Biochemist: The target is a winged helix-turn-helix transcriptional regulator from Bacillota.

Target sequence: MSYKNLAEQFFQTNYQMKKVNHQQIIDESLRGEIFTLLFLRDRKNNALPGEISEIMQISSARVASILNNLENKGFIERQIDKADRRRILVSLTSLGKESANAHYQEVINQICKMFEILGEKDAKEFIRIMNKILDIASTMECT

Starting binder sequence: SRRKLIRLLAELILAMMAKAPGSFILRHVRRENRRSGRRTRRSRRELAVAAFFAQEAYDAHDRADDRFYRFVAEEASQ

The two are predicted to dock like this:
């Protein structure tokens, strides 16, 4: 049992994944729209454009363009915050919620295809190990 | 410090692990594009969402990698 050998194997596996080209299959505008819909889907509260800009690490001008496209598609609406009229709140419409859910389901479907090939036992082990690593990181941060 | 180093390494490893499903999805999308040429608008939209996941996995790894090596460089300069 050599942890050095295991670490070297892990490094080589990661190196092989570097060769996978993730060339843009969708333009940056559509990518931003998909991310924004998923972000708004997962929130309990409406969002400020600044929150979207911060999460995506893009300019306010880019956020405005994404939001305009989503609004034109009927996926979001913007309303003045009654508690602070200087603020504009962004929320999903019913159609936007449906679109966001469809996007989520497609990602899940693709992961399902991979896990079906991997097999249930190995898929469960993969998730268990990811959670264990996450727990290790969380414990170090808290203590 | 050692605690911060371990945390950053764990985050990098998690991001690397996410690339495995992303890599699988990307190969599938590329294969479907070659076989299908131009498919229905619904099918292309579904493939675009899958490609989004793959692209995010690689970008998250790049960000975690950058954070890790910046920390290492700062510690080495001490």
């Amino acid at each position: 049992m050599s942890y050095k050998n295991l670490a070297e194997q892990f490094f080589q596996t990661n190196y092989q994944m570097k060769k996978v080209n993730h060339q843009q299959i969708i333009d940056e505008s559509l990518r931003g729209e998909i991310f924004t819909l998923l972000f708004l889907r997962d929130r309990k509260n409406n969002a400020l454009p600044g929150e979207i800009s911060e999460i995506m690490q893009i300019s306010s001008a880019r956020v405005a363009s994404i939001l305009n496209n989503l609004e034109n598609k009927g996926f979001i609406e913007r309303q003045i915050d009654k508690a602070d009229r200087r603020r504009i709140l962004v929320s999903l419409t019913s159609l936007g919620k449906e679109s966001a859910n469809a996007h989520y389901q497609e990602v899940i479907n693709q992961i399902c295809k991979m896990f079906e090939i991997l097999g249930e036992k190995d898929a469960k082990e993969f998730i268990r190990i990811m959670n264990k690593i996450l727990d290790i990181a969380s414990t170090m941060e808290c203590t | 410090s050692r605690r911060k180093l371990i945390r950053l390494l764990a985050e990098l490893i998690l991001a690397m692990m996410a690339k495995a499903p992303g890599s699988f999805i990307l190969r599938h999308v590329r294969r479907e594009n070659r076989r299908s040429g131009r498919r229905t608008r619904r099918s292309r939209r579904e493939l675009a969402v899958a490609a989004f996941f793959a692209q995010e996995a690689y970008d998250a790894h790049d960000r975690a990698d950058d954070r890790f090596y910046r920390f290492v460089a700062e510690e080495a300069s001490q």

Structural biologist: All structures and binding effects here are model predictions, not experimental findings.

Biochemist: How is binding affected by L14Y and A48R in the binder?

Structural biologist: Very negatively, by prediction. The binder's Leu14, in helix 1, lies against the target's Met130, Ile133 and Leu134, while Ala48, in helix 2, grazes Ile26, Leu30 and Ile34. Bulkier, more polar side chains may fit these greasy patches poorly, but the mutant has no reliable pose to show how.

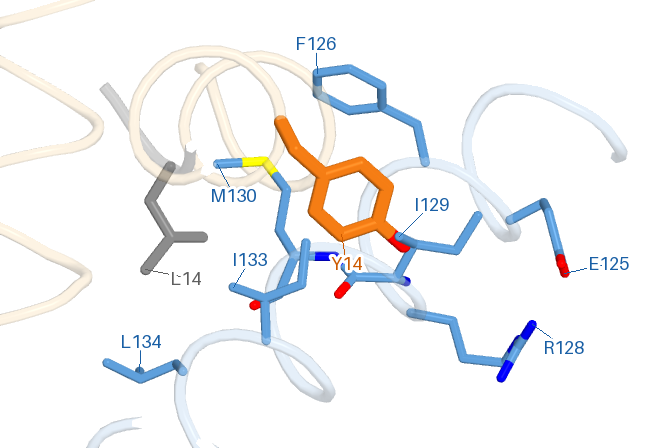
L14Y overlaid on the earlier pose near target Met130, Ile133 and Leu134, with the old side chain gray, the new orange and target residues blue. These views use one predicted model apiece and draw its polar contacts as dashes; a bond that most other predictions lack is treated as absent in the text.

Biochemist: What should we expect from R7N with K19M?

Structural biologist: Likely impaired binding relative to the starting design, with no dependable pose. The binder's Arg7 only brushes the target, but Lys19 hydrogen-bonds to target Asn14. Methionine cannot keep that bond, which may contribute.

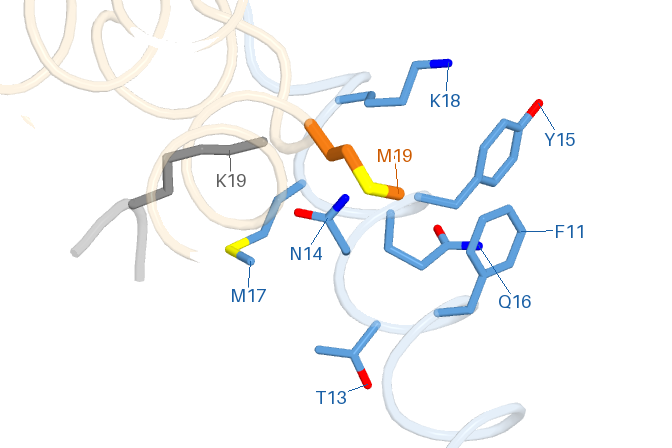
K19M overlaid on the earlier pose near target Asn14 and Met17.

Biochemist: What's the binding outcome of M17Q and G37R?

Structural biologist: A large predicted reduction, and the binder's placement becomes uncertain. Its Met17 rests on target Phe126 and Met130, whereas Gly37 sits in a loop without lasting target contact. A polar amide may suit that hydrophobic patch badly, or the loop may need glycine's flexibility.

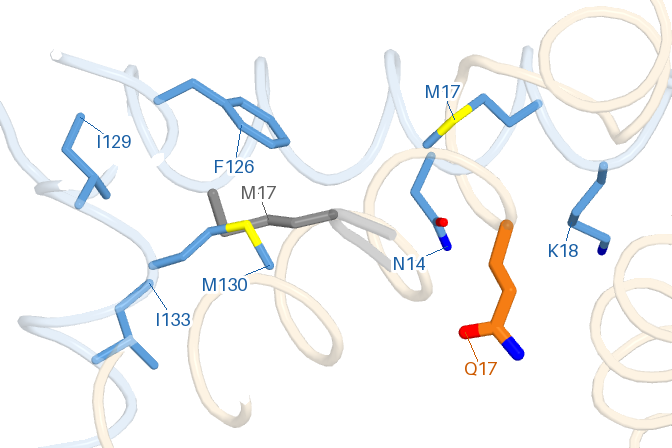
M17Q overlaid on the earlier pose near target Phe126 and Met130.

Biochemist: How do M17I and I25S affect binding?

Structural biologist: Very negatively in the model, again without a trustworthy pose. Isoleucine keeps binder position 17 hydrophobic but branches near the backbone, and serine removes most of the side chain that meets target Gln110. Either could spoil the fit, so the starting design remains the incumbent.

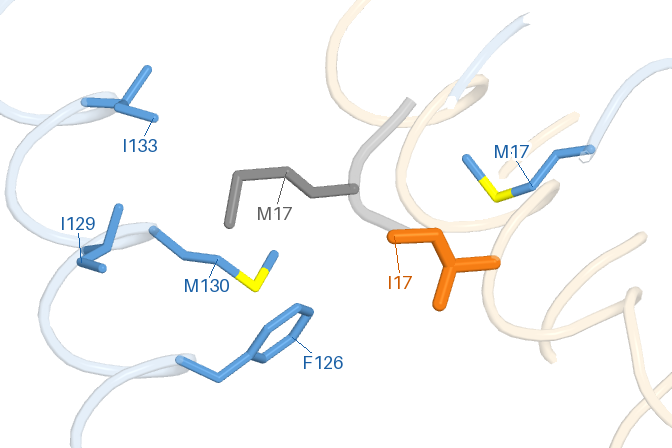
M17I overlaid on the earlier pose near target Phe126 and Met130.

Biochemist: Give me the expected outcome of H28Q with V72L.

Structural biologist: Likely much improved, and this becomes the incumbent. Binder residue 28 goes from grazing target Gln110 to grazing Ile117, and residue 72 has no consistent contact either way. Elsewhere, the binder's Leu9 and Leu12 gain packing on target Phe10, while its Arg30 loses a backbone hydrogen bond to target Asn21. These contacts don't readily explain so large a gain.

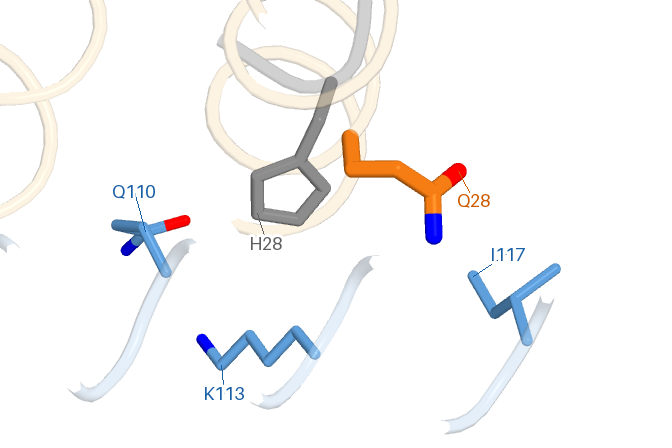
H28Q near target Gln110, Lys113 and Ile117.

Biochemist: What comes of M16R and D62S?

Structural biologist: A large reduction in predicted binding, with no credible pose. The binder's Met16 nestles among target Phe10, Thr13, Asn14 and Met17, and its Asp62 hydrogen-bonds to target His22. Putting a charge in the former site or shortening the latter side chain could each be costly.

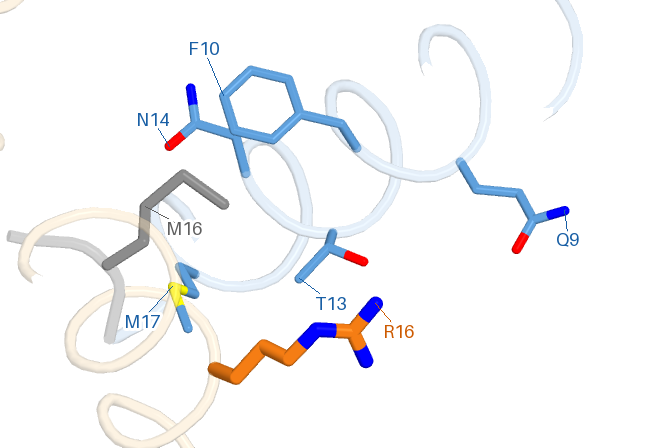
M16R overlaid on the earlier pose near target Phe10, Thr13, Asn14 and Met17.

Biochemist: How is binding affected by V29T and F52M?

Structural biologist: Very negatively, the model suggests, and it cannot place the binder reliably. The binder's Val29 hardly reaches target Gln110, but Phe52 sits against Arg31, Ile34, Phe35 and Leu38. I suspect the lost aromatic ring, though the substitutions aren't separated.

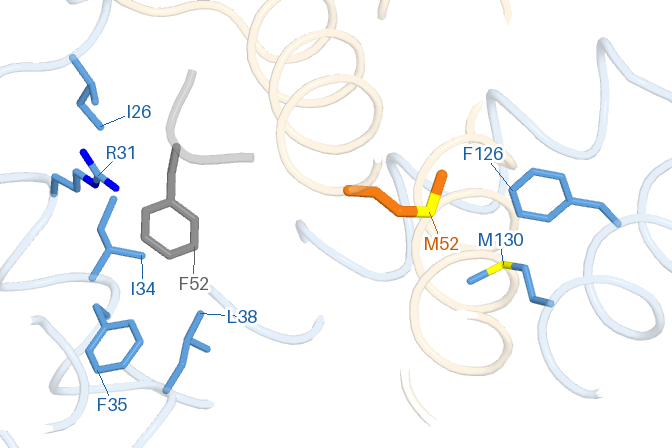
F52M overlaid on the earlier pose near target Arg31, Ile34, Phe35 and Leu38.

Biochemist: What is expected of F52W with F53L?

Structural biologist: Likely impaired binding relative to the incumbent. The binder's Trp52 keeps the same neighbors, while Leu53 only skims target Val107, which phenylalanine packed against. The binder's Glu32 also loses its salt bridge to target Lys113. Perhaps the larger ring nudges the helices out of place.

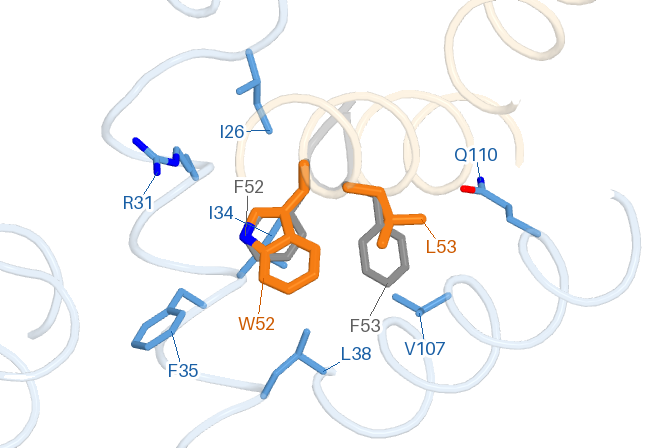
F52W and F53L near target Arg31, Ile34, Phe35, Leu38 and Val107.

Biochemist: What's the binding outcome of E46Q and H61Y?

Structural biologist: A predicted improvement, and both are carried forward. The binder's Glu46 sits near the like-charged target Glu106; glutamine keeps the packing, drops that charge and adds a backbone hydrogen bond with target Gln110. Binder Tyr61 retains histidine's contacts with target Asn14, Met17 and Lys18, and also packs on Asn14 and bonds to its backbone. Both relieved repulsion and a fuller fit plausibly help.

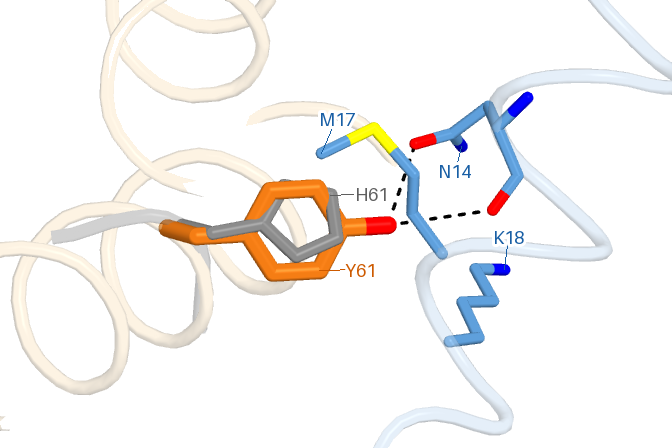
H61Y near target Asn14, Met17 and Lys18.

Biochemist: How does binding respond to P21M and F53L?

Structural biologist: Positively, by prediction, giving a new incumbent. The binder's Pro21 packs only on target Met114, while methionine also reaches Ile111 and Phe126 and should suit a helix better. Binder Phe53 has no stable contact in this background, and Leu53 meets target Val107. F53L thus appears in both a losing and a winning mutant, so its own effect is unresolved.

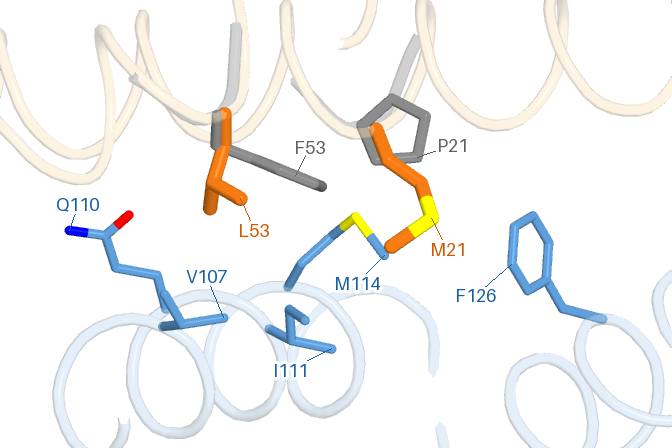
P21M and F53L near target Val107, Ile111, Met114 and Phe126.

Biochemist: Give me the expected outcome of R7M with E32K.

Structural biologist: Likely comparable to the incumbent, which stays. Binder Met7 still lies on target Met140 and Glu141, but lacks arginine's salt bridge to Glu141 and hydrogen bond to the Ala137 backbone. Binder Lys32 replaces a salt bridge to target Lys113 with a like-charge pairing. These charge pairs seem dispensable, perhaps because water screens them.

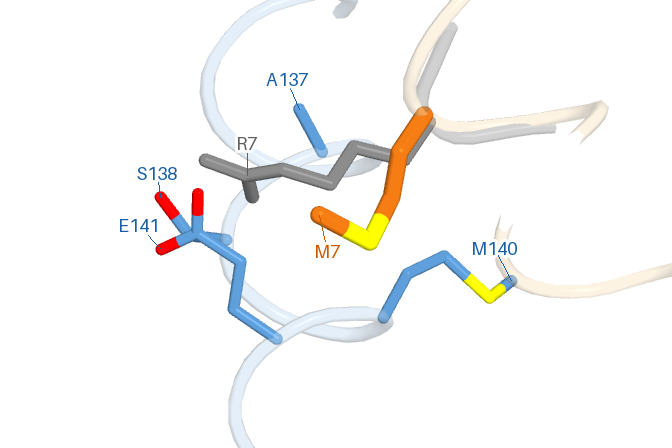
R7M near target Ala137, Met140 and Glu141.

Biochemist: What results from S23L and Q28I?

Structural biologist: No meaningful shift in predicted binding, so neither is kept. The binder's Leu23 reaches target Val20, where serine had no regular contact, and Ile28 settles onto target Ile117, which glutamine only brushed. Extra hydrophobic contact evidently doesn't guarantee a gain.

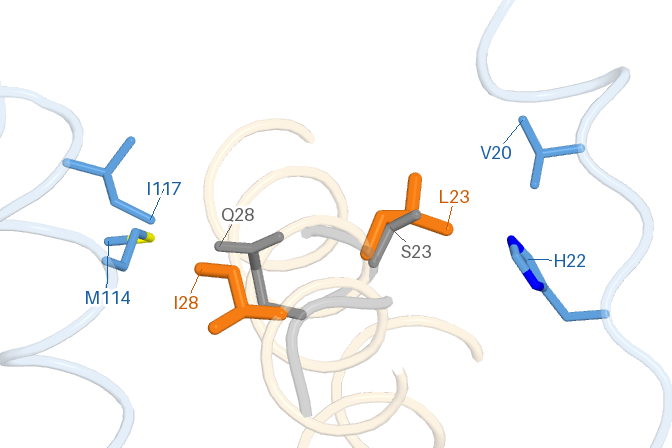
S23L and Q28I near target Val20 and Ile117.

Biochemist: How is binding affected by M21E and D65S?

Structural biologist: Negatively, in the model. Binder Glu21 keeps target Met114 but loses Ile111 and Phe126, as one might expect of a charge in a hydrophobic site. Binder Ser65 trades aspartate's salt bridge to target Lys18 and hydrogen bond to Asn14 for a hydrogen bond to Lys18. Either loss could matter.

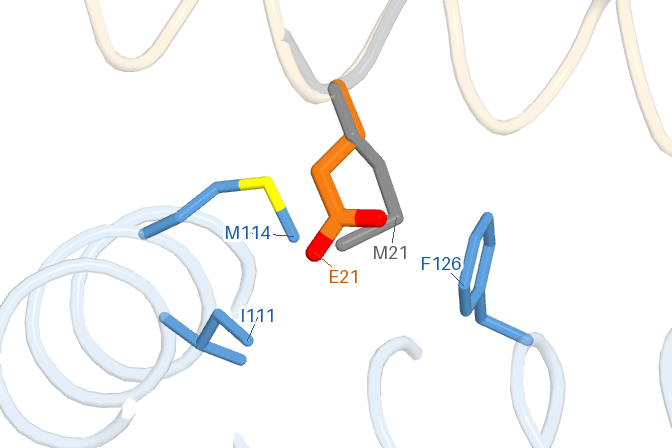
M21E near target Ile111, Met114 and Phe126.

Biochemist: What should we expect from M16Q with Y69F?

Structural biologist: Likely comparable binding, so the incumbent stands. Binder Gln16 loses target Thr13 but still packs on Phe10, Asn14 and Met17, adding a hydrogen bond to Asn14. Binder Phe69 loosens tyrosine's contact with target Lys18. Position 16 apparently accepts a neutral polar side chain of about methionine's size.

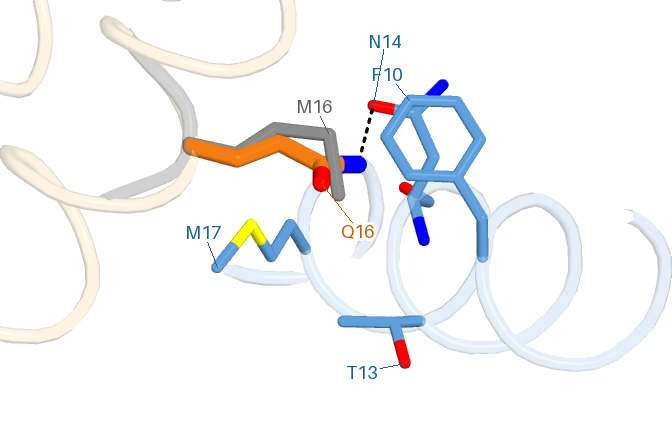
M16Q near target Phe10, Thr13, Asn14 and Met17.

Biochemist: What's the binding outcome of I6V and A10G?

Structural biologist: No real shift is predicted, and neither is adopted. The binder's Val6 reaches target Met140 as isoleucine does, while Gly10 gives up alanine's packing on target Ala137 and just grazes Ile133. This end of helix 1 seems to tolerate trimming.

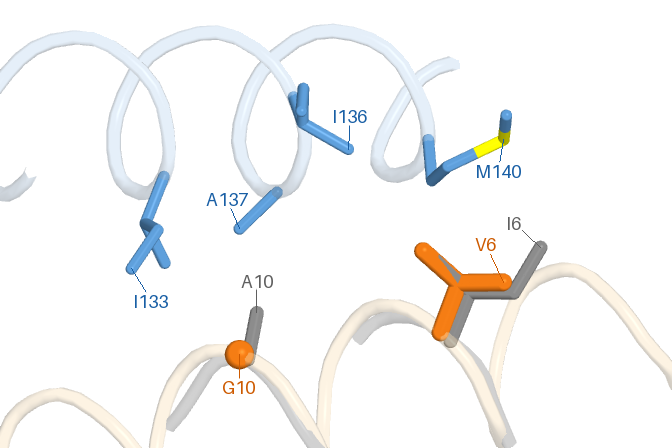
I6V and A10G near target Ile133, Ala137 and Met140.

Biochemist: How do Q46M and E56L affect binding?

Structural biologist: Very negatively, by prediction, with no well-defined pose. The binder's Gln46 packs on target Glu106, and its Glu56 forms a salt bridge with target Arg31. Leucine cannot pair with that arginine, a plausible cause, although methionine beside Glu106 may also contribute.

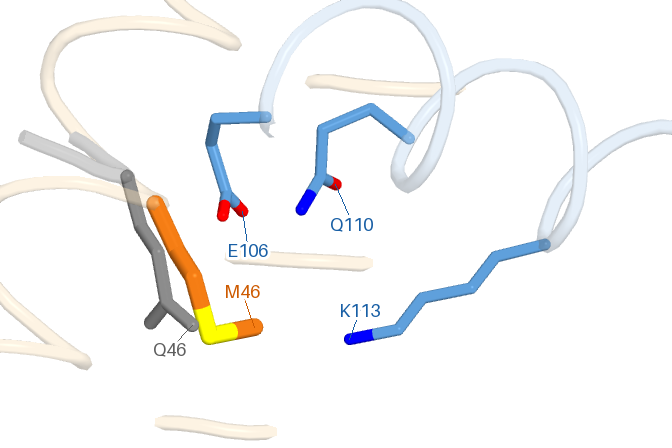
Q46M overlaid near target Glu106, Gln110 and Lys113.

Biochemist: Give me the expected outcome of M17F with A20Y.

Structural biologist: Likely impaired relative to the incumbent. Binder Phe17 keeps target Phe126 but exchanges Met130 for Phe115 and Leu118, and Tyr20 packs on the target's Met17, which alanine scarcely reached. Meanwhile, binder Leu14 loses target Ile133 and Leu134, and binder Met21 loses Phe126. The added bulk seems to displace existing packing.

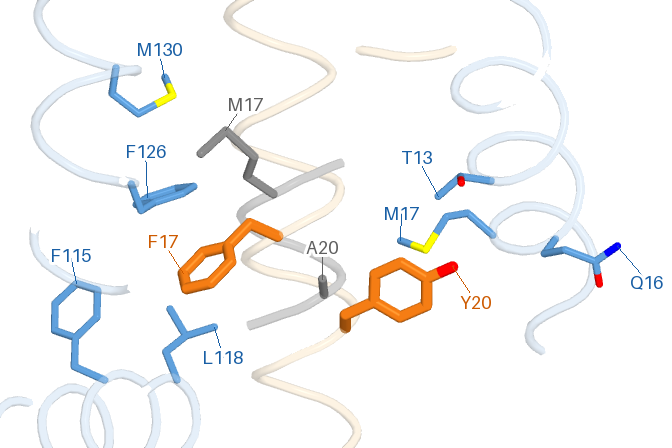
M17F and A20Y near target Met17, Phe115, Leu118, Phe126 and Met130.

Biochemist: What comes of Y58V and D59Q?

Structural biologist: A reduction in predicted binding. Binder Val58 contacts target His22 instead of Ile25, where the tyrosine rests, and binder Gln59 offers target Arg31 a hydrogen bond in place of aspartate's salt bridge. Losing either the ring or the charge could be responsible.

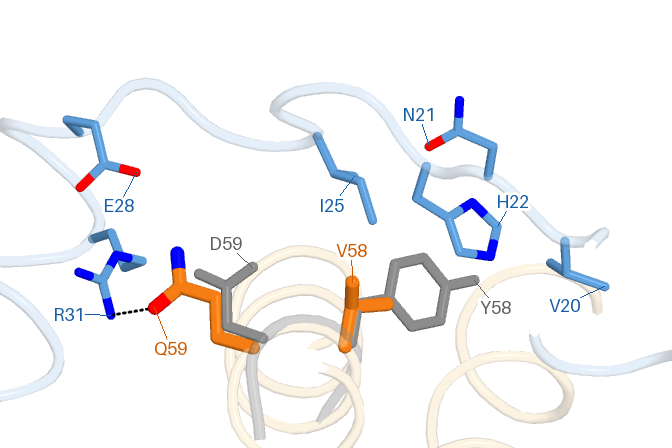
Y58V and D59Q near target His22, Ile25 and Arg31.

Biochemist: Where does that leave the design?

Structural biologist: The best overall carries P21M, H28Q, E46Q, F53L, H61Y and V72L. It is predicted to bind far better than the start, with a confidently modelled interface.

Final binder sequence: SRRKLIRLLAELILAMMAKAMGSFILRQVRRENRRSGRRTRRSRRQLAVAAFLAQEAYDAYDRADDRFYRFLAEEASQ

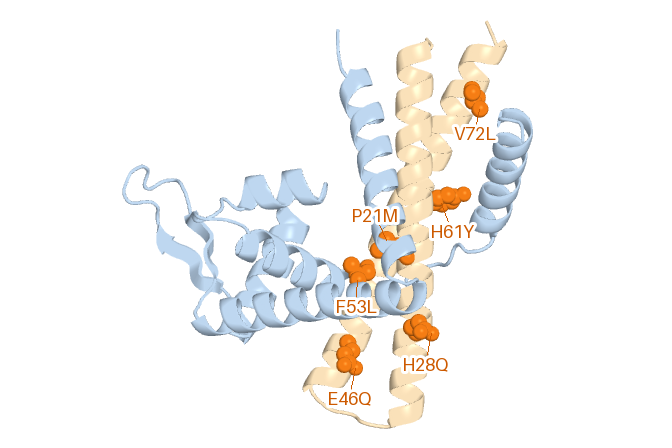
The final complex, with the target pale blue, the binder pale orange and side chains that differ from the start as orange spheres.

Biochemist: So what does this target want from a binder?

Structural biologist: Substitutions come in pairs, so single-position preferences are inferences. On binder helix 1, the predictions favor leucine at 14 and flexible methionines at 17 and 21, covering the target's hydrophobic surface of Ile111, Met114, Phe126, Met130, Ile133 and Leu134. Binder Ile25 packs alongside, and position 16 takes methionine or glutamine.

On helix 2, they favor Phe52 against target Ile34, Phe35 and Leu38, with acidic residues at 56 and 59 facing target Arg31. They also favor neutral Gln46 beside target Glu106, Tyr58 on target Ile25, and Tyr61 and Asp65 at target Asn14 and Lys18.

Binder positions 6, 7, 10, 23 and 32 look more forgiving in the incumbent's setting. The predictions argue against charge at 16 or 21, extra bulk around 14 and 17, replacing Phe52, and removing the acids that face target Arg31.